Student: The target is a quercetin dioxygenase-like cupin family protein from Bacteroidota: MNQVFNQFSDIQTKEIAPGFFSKIIHTENNTINFIEVKAGCVSDMHQHINHQCAFVIEGTFELTVDGVTQLLDKGNYAVIPPNVIHGGRAITDCKLIDIFNPVRQDFKLL

The starting design is a 77-residue minibinder: MREELVRAAQQYYTYFLYKAYEAEEAGEDGEKTEFYAKKAAMLWRLFIAGKPEEMTEEDYRLFEEMRREYERLKREE

Backbone model:
């Protein structure tokens, strides 16, 4: 784990949920998840101990956090506190970035 | 029925993910972290992200193993 310089193209793509295709990077303290998701695909309501920032890089993603729903477009983001129920749906094809602290230990084993 | 199963799977998932985090913070060897993280990852892949709309007999068996493990660990707390 001492490699400082890396190529994004070398990261294995994983389907972490139906229609959600991710390249995932782990540091000592963070997980960064680069997601491409097809329109209509759903991330069901769930929660985890990790604090999360969810950025929309391309497209429109409908995000629900603690029962409040917003459409997020390119350049917008959400900050999801620990243990808050959230989920969403891709309205269009999307590119998203999720940032977690601490590391998503389950994602290390996907 | 499926709604109840998904709700229970979310409960077990959240618990096992927390236990993995707790083991990691404690600075113990990585075996405990991996033990709990594998359970969380399996629940994520099969029941949380994948939705159990067409569950196989093996899926039900794995769900019951996770339920038994969850209940055992909760009793020890």
């Amino acid at each position: 784990m001492n490699q400082v310089f890396n190529q994004f193209s070398d990261i294995q793509t994983k389907e972490i949920a139906p229609g959600f295709f991710s390249k995932i990077i782990h540091t000592e303290n963070n997980t960064i998840n680069f997601i491409e998701v097809k329109a209509g695909c759903v991330s069901d309501m769930h929660q985890h101990i990790n604090h999360q920032c969810a950025f929309v890089i391309e497209g429109t993603f409908e995000l629900t956090v603690d029962g409040v729903t917003q459409l997020l477009d390119k350049g917008n983001y959400a900050v999801i506190p620990p243990n808050v129920i959230h989920g969403g749906r891709a309205i269009t094809d999307c590119k998203l970035i999720d940032i977690f602290n601490p590391v998503r230990q389950d994602f290390k084993l996907l | 029925m499926r709604e109840e199963l998904v709700r229970a799977a979310q409960q077990y998932y959240t618990y096992f993910l927390y236990k993995a985090y707790e083991a990691e913070e404690a600075g113990e060897d990585g075996e405990k972290t991996e033990f709990y993280a594998k359970k969380a990852a399996m629940l994520w892949r099969l029941f949380i992200a994948g939705k159990p709309e067409e569950m196989t007999e093996e899926d039900y068996r794995l769900f019951e193993e996770m339920r038994r493990e969850y209940e055992r660990l909760k009793r020890e707390e």

How does it sit on the target?

Tutor: All the structures and binding outcomes here are computed, not measured. The binder's first helix lies against the target's loop from His46 to Ile49 and its stretch from Pro102 to Asp106. The second helix meets the target's short helix at Gln105 to Leu109, along with its Ile16 and His46. The binder loop that follows reaches target Ala17 and Asp44.

Student: Would you expect the swap Lys51Ile to help this binder engage the target?

Tutor: No, predicted engagement seems unaffected. In the binder's loop, Lys51 forms a salt bridge with target Asp44, whereas isoleucine rests against target Ile16 and Ala17. The nonpolar contact may offset the lost charge pair. The start remains our working design.

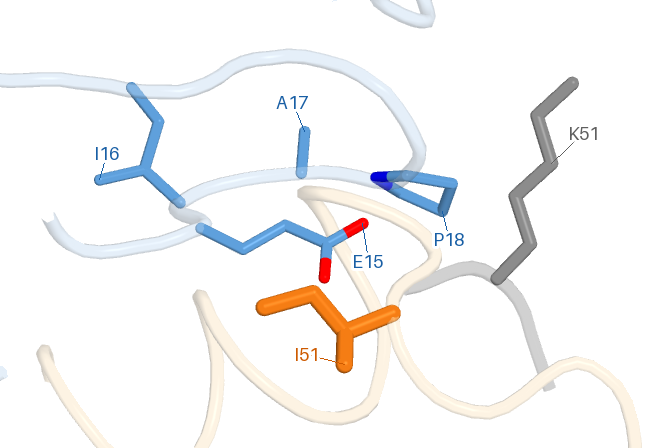
Lys51Ile beside target Ile16 and Ala17, with the old side chain gray, the new one orange and target residues blue. These views use one predicted model apiece and draw its polar contacts as dashes; only those that persist from model to model count as bonds in the text.

Student: Will Ala37Asn/Trp44Ile let the binder engage more strongly?

Tutor: No, far less strongly, by prediction. On the second helix, Ala37 touches target Gln105 and Leu109. Trp44 lies against target His46, Phe107 and Leu110 and hydrogen-bonds to the backbone of target Ile16. The variant has no reliable pose. Isoleucine lacks tryptophan's broad ring and its NH donor, though either swap could be responsible.

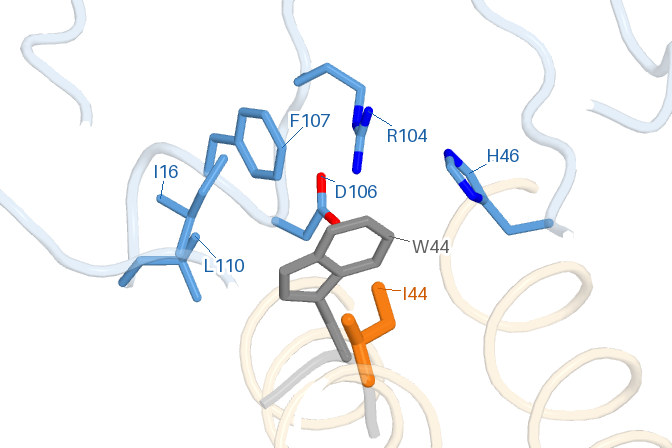
Trp44Ile overlaid on the earlier pose, among target Ile16, His46, Phe107 and Leu110.

Student: Weaker or stronger: the binder with Tyr13Asn/Tyr18Phe/Trp44Arg?

Tutor: Much weaker in the model, which cannot place it confidently. On the first helix, Tyr13 normally hydrogen-bonds to target Arg104 and Asp106, and Tyr18 leans on target Ile49. With Trp44 also replaced, the effects can't be separated.

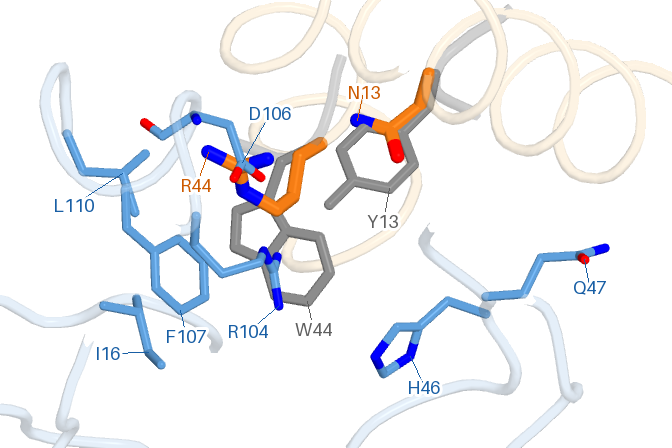
Trp44Arg and Tyr13Asn overlaid on the earlier pose, near target His46, Arg104 and Asp106.

Student: How does Gln10Phe compare with the working design?

Tutor: It is predicted to underperform badly. Binder Gln10 lies against target His46 and hydrogen-bonds to the backbone of target Gln47. No dependable pose emerges, but phenylalanine is bulkier and cannot make that bond, which may explain the drop.

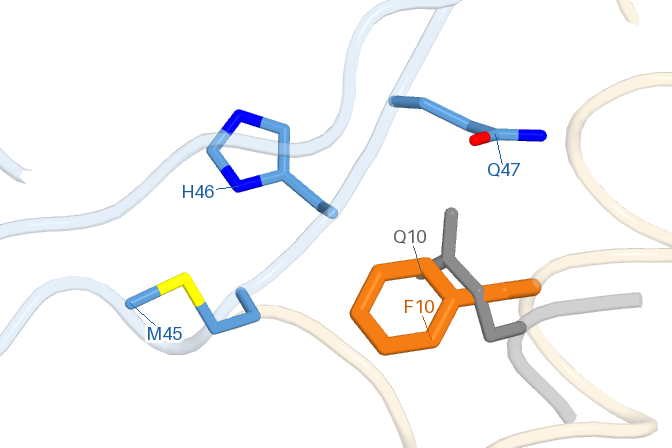
Gln10Phe beside target Met45, His46 and Gln47.

Student: Is the Tyr13Asp variant a weaker or stronger partner?

Tutor: Far weaker, it appears from the prediction, and its placement is uncertain. Aspartate probably cannot reach as tyrosine does to target Arg104 and Asp106, and the latter may repel it.

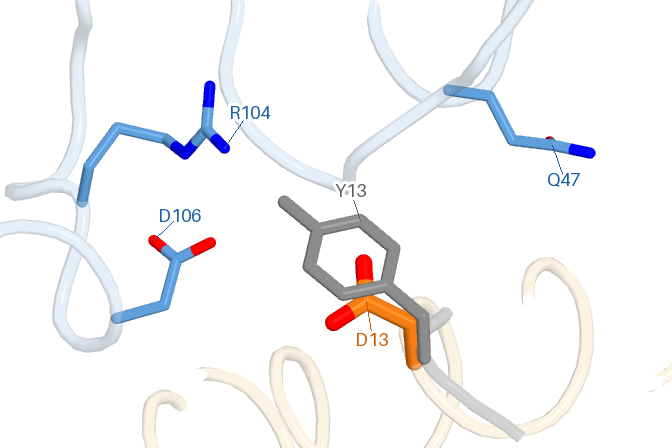
Tyr13Asp with target Gln47, Arg104 and Asp106.

Student: Hypothetically, would Glu24Asp make binding worse or better?

Tutor: Better, as modelled. This first-helix side chain keeps its charge and shortens by one carbon. Both versions only graze target Gln105, so the contacts don't explain the gain. The working design takes on Asp24.

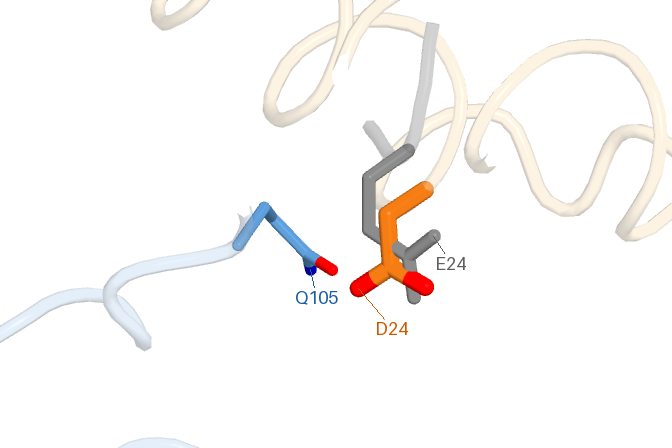
Glu24Asp near target Gln105.

Student: Would you expect Tyr13Arg to help?

Tutor: No, it is expected to hinder engagement severely. Arginine might seem a natural partner for target Asp106, but target Arg104 is close too, and no trustworthy pose results. With both charges faring poorly, this site seems to prefer tyrosine's neutral ring and hydroxyl.

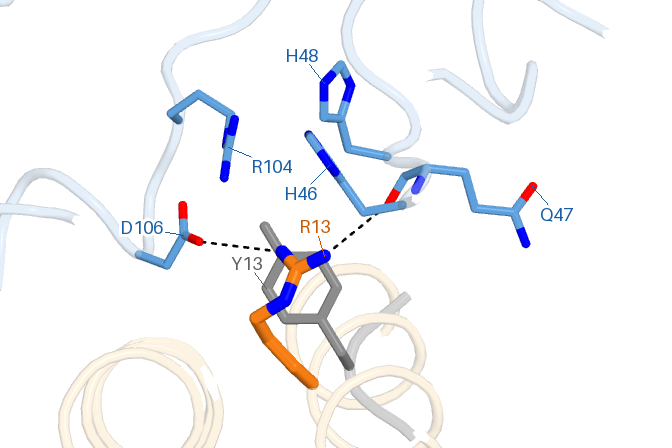
Tyr13Arg with target His46, Arg104 and Asp106.

Student: Will Ala49Tyr let it engage more strongly?

Tutor: No, less strongly, the model suggests. The binder's loop alanine touches target Ala17, and tyrosine adds target Pro18. Elsewhere, though, binder Gln10, Leu17 and Ile48 lose their packing against target Gln47, Ile49 and His46, respectively. The ring may nudge the binder out of position.

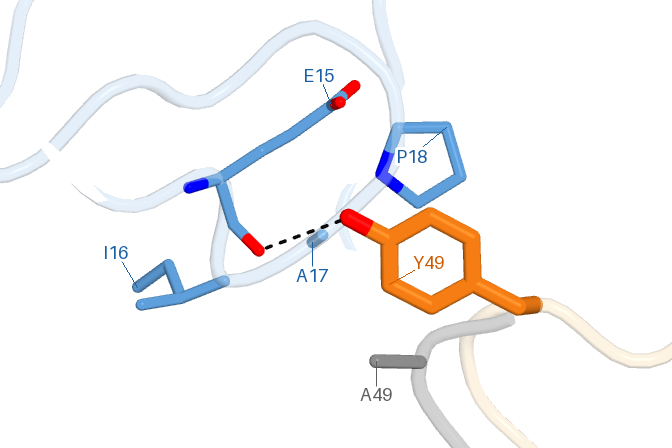
Ala49Tyr by target Ala17 and Pro18, with the old binder overlaid on the new pose.

Student: Weaker or stronger with Thr33Tyr/Ala41Leu?

Tutor: Much weaker, by prediction, with no settled pose. On the second helix, Thr33 only brushes target Gln105, while Ala41 sits against target Asp106. Both swaps add bulk, so crowding is plausible, though neither is tested alone.

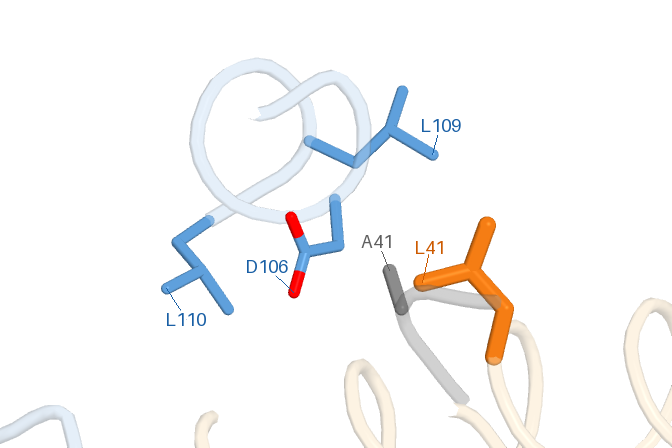
Ala41Leu beside target Asp106, Leu109 and Leu110.

Student: How would you rate Tyr21Ser/Asp24Glu/Glu25Gln against the working design?

Tutor: It is predicted to outperform it by a wide margin. On the first helix, Tyr21 presses against target Ile49 and Pro102, whereas serine only skims that area. Gln25 removes a charge and newly brushes target Pro102, and position 24 returns to glutamate, still grazing target Gln105. Binder Leu17 loses contact with target Ile49. Shedding the ring may let the helix settle more comfortably, but no single swap can take the credit. All three carry forward.

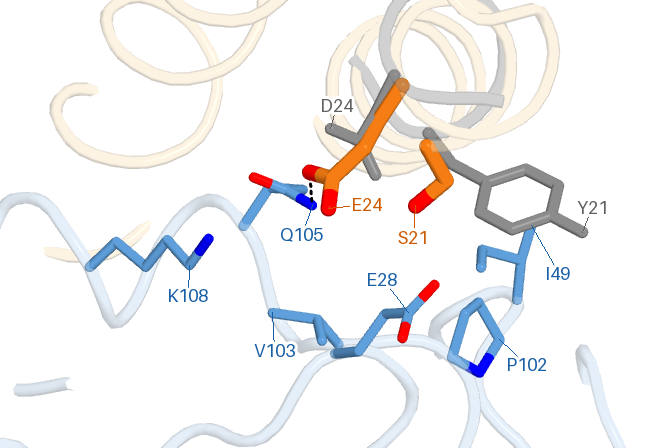
Tyr21Ser and Asp24Glu near target Ile49, Pro102, Val103 and Gln105.

Student: Is Gln10Asp/Tyr18Ile/Ala41Arg a weaker or stronger partner?

Tutor: Far weaker, as computed, and it cannot be placed reliably. Aspartate cannot donate a hydrogen bond to the target backbone as glutamine can, isoleucine removes the ring against target Ile49, and arginine may be too large beside target Asp106 despite its complementary charge. Any of these could contribute.

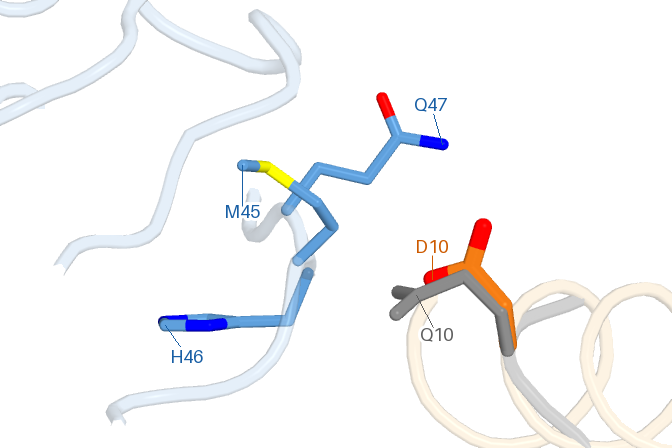
Gln10Asp overlaid on the earlier pose, beside target Met45, His46 and Gln47.

Student: Would Gly50Asn/Tyr60Arg make binding worse or better?

Tutor: Better, according to the prediction. Gly50 in the binder's loop hardly reaches target Pro18, while asparagine rests against it. Neighbouring Lys51 trades its salt bridge with target Asp44 for a hydrogen bond to the backbone of target Met45. Position 60, on the third helix, makes no lasting target contact either way. The loop is the more visible explanation, but the swaps aren't separated, and both join the working design.

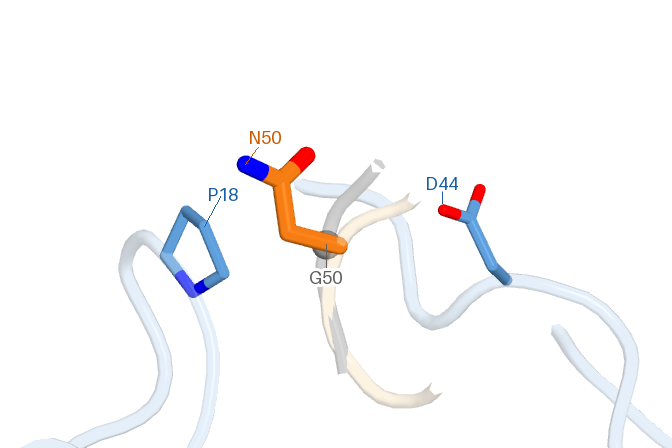
Gly50Asn with target Pro18 and Asp44.

Student: Would you expect Tyr13Gln/Ala37Arg/Ala49Glu to help?

Tutor: No, predicted engagement falls sharply, leaving no credible pose. The tyrosine bonded to target Arg104 and Asp106 is gone, and long charged side chains replace alanines facing target Gln105, Leu109 and Ala17. Lost bonds and crowding may both matter.

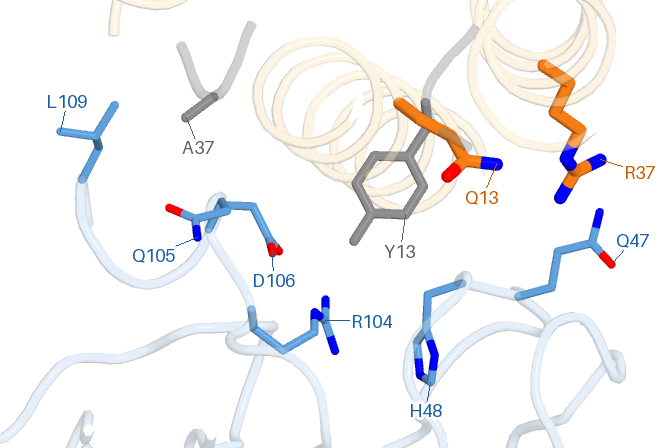
Tyr13Gln and Ala37Arg near target Arg104, Gln105, Asp106 and Leu109.

Student: Will Ala20Tyr/Ser21Asp let it engage more strongly?

Tutor: No, far less strongly in the model. Tyr20 keeps alanine's contact with target Gln105 and adds a hydrogen bond, and some contacts appear elsewhere, including binder Lys51's salt bridge. But binder Leu17 and Ala37 lose target Gln105, and binder Tyr18 loses target Ile49. The ring may displace its neighbours, while Asp21 puts a charge near the target's nonpolar Ile49 and Pro102.

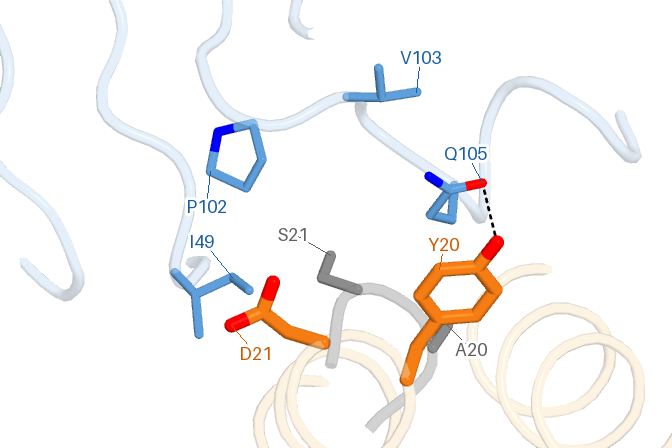
Ser21Asp and Ala20Tyr beside target Ile49, Pro102 and Gln105.

Student: Weaker or stronger: the binder with Gln10Glu/Trp44Leu?

Tutor: Much weaker, by prediction, and its position is unresolved. Gln10 and Trp44 bond to the backbone of target Gln47 and Ile16, respectively, and neither new side chain can donate a hydrogen bond. Leucine also probably covers less of the patch around target Phe107.

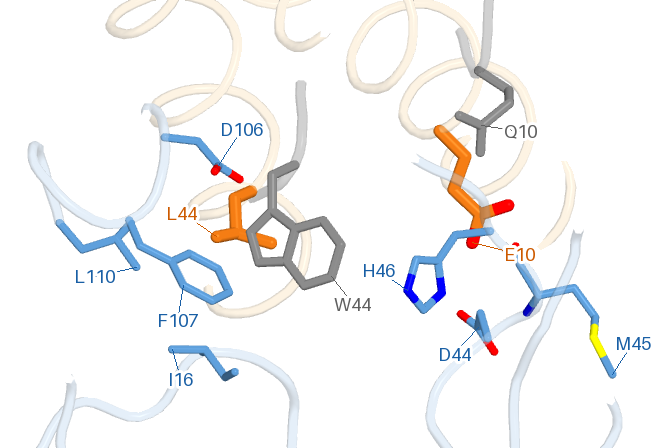
Trp44Leu and Gln10Glu with target Ile16, His46 and Phe107.

Student: How does Glu24Ser/Trp44Ile compare with the working design?

Tutor: It is expected to fall far short, and it has no convincing pose. Glu24 only skims target Gln105 and Lys108, so losing tryptophan's extensive contact seems the likelier cause, though that swap isn't isolated.

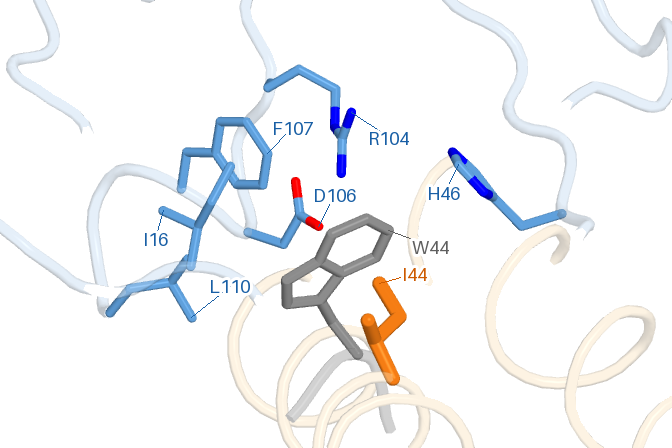
Trp44Ile overlaid on the earlier pose, near target Ile16, His46 and Phe107.

Student: Is Glu34Met/Ile48Lys a weaker or stronger partner?

Tutor: Far weaker, the prediction indicates. Both second-helix swaps add contacts: Met34 settles against target Leu109, which glutamate hardly reaches, and Lys48 keeps isoleucine's contact with target His46, hydrogen-bonds to it and to the backbone of target Asp44, and touches target Ala17. Yet binder Gln10, Leu17 and Ala49 lose packing against target Gln47, Gln105 and Ala17. Those losses, or the cost of partly burying a charge, may outweigh the gains.

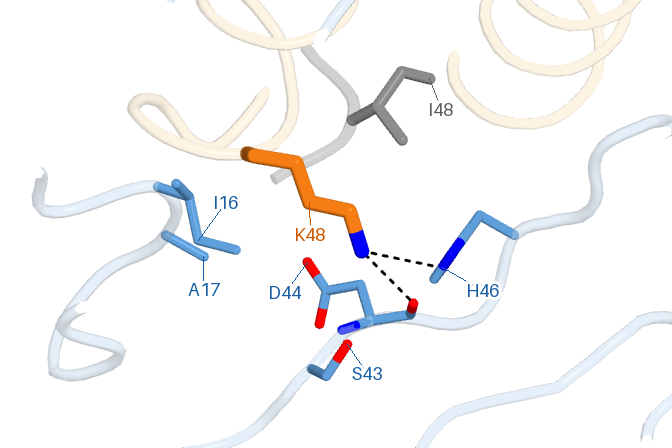
Ile48Lys by target Ala17, Asp44 and His46, with the old binder overlaid on the new pose.

Student: Hypothetically, would Ser21Asn/Ala37Thr/Ile48Tyr make binding worse or better?

Tutor: Much worse, as modelled. Asn21 sits closer than serine to target Ile49 and Pro102, while Thr37 and Tyr48 keep their predecessors' partners. However, the binder's loop loses its contacts with target Ala17, Pro18 and Met45. Together, the larger side chains may lever it away.

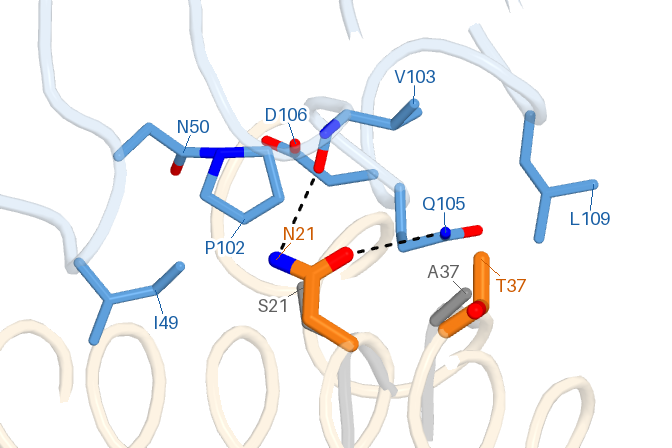
Ser21Asn and Ala37Thr near target Ile49, Pro102, Gln105 and Leu109.

Student: Would you expect Ala40His/Ala41Phe/Trp44Ile to help?

Tutor: No, it is predicted to hinder engagement greatly. Rings replace two alanines near target Asp106, while the tryptophan against target His46, Phe107 and Leu110 disappears. Without a reliable pose, crowding and lost coverage remain inferences.

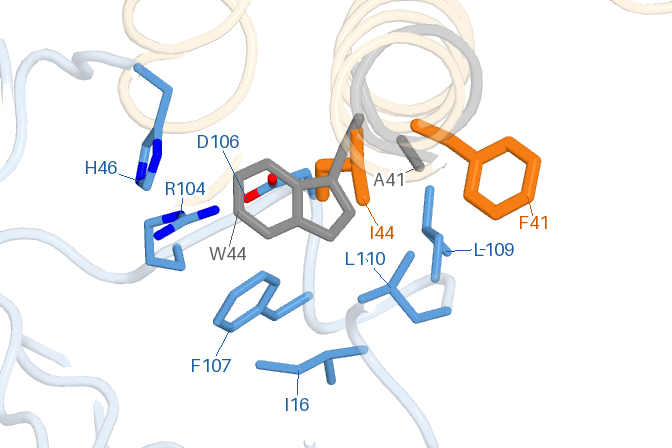
Trp44Ile and Ala41Phe overlaid on the earlier pose, among target His46, Asp106, Phe107 and Leu110.

Student: Which design ranks best overall?

Tutor: The one carrying Tyr21Ser/Glu25Gln/Gly50Asn/Tyr60Arg, which is predicted to bind far better than the start and has a confidently modelled interface: MREELVRAAQQYYTYFLYKASEAEQAGEDGEKTEFYAKKAAMLWRLFIANKPEEMTEEDRRLFEEMRREYERLKREE

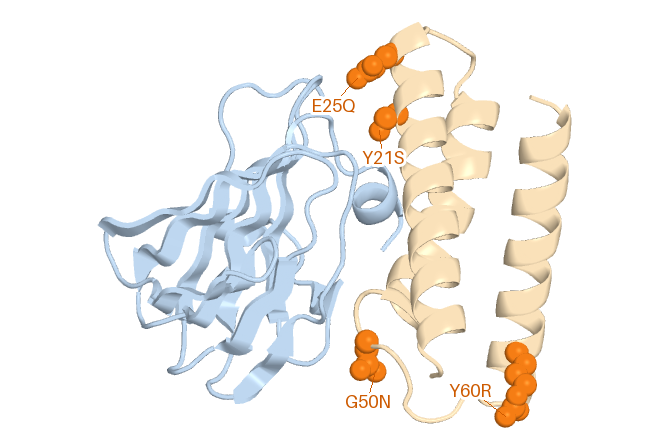
The final complex, with the target pale blue, the binder pale orange and side chains that differ from the start as orange spheres.

Student: So what does this target want from a binder?

Tutor: The predictions favor neutral hydrogen-bonding side chains at two binder positions: Gln10 for the backbone of target Gln47, and Tyr13 for target Arg104 and Asp106. Single swaps support both. They also favor Trp44, spanning target His46, Phe107 and Leu110 and bonding to target Ile16, although that evidence comes from combined swaps.

Around these, binder Leu17, Tyr18 and Ile48 supply packing, and alanines at 20, 37, 41 and 49 seem to allow a close approach. Ser21 with Gln25, and Asn50 with Arg60, are favored in the combinations tried.

The predictions argue against a charge at binder position 13, phenylalanine at 10, losing the tryptophan and enlarging those alanines. Be wary, too, of a swap that adds local contacts while loosening others: the predictions favor keeping both helices and the loop seated together.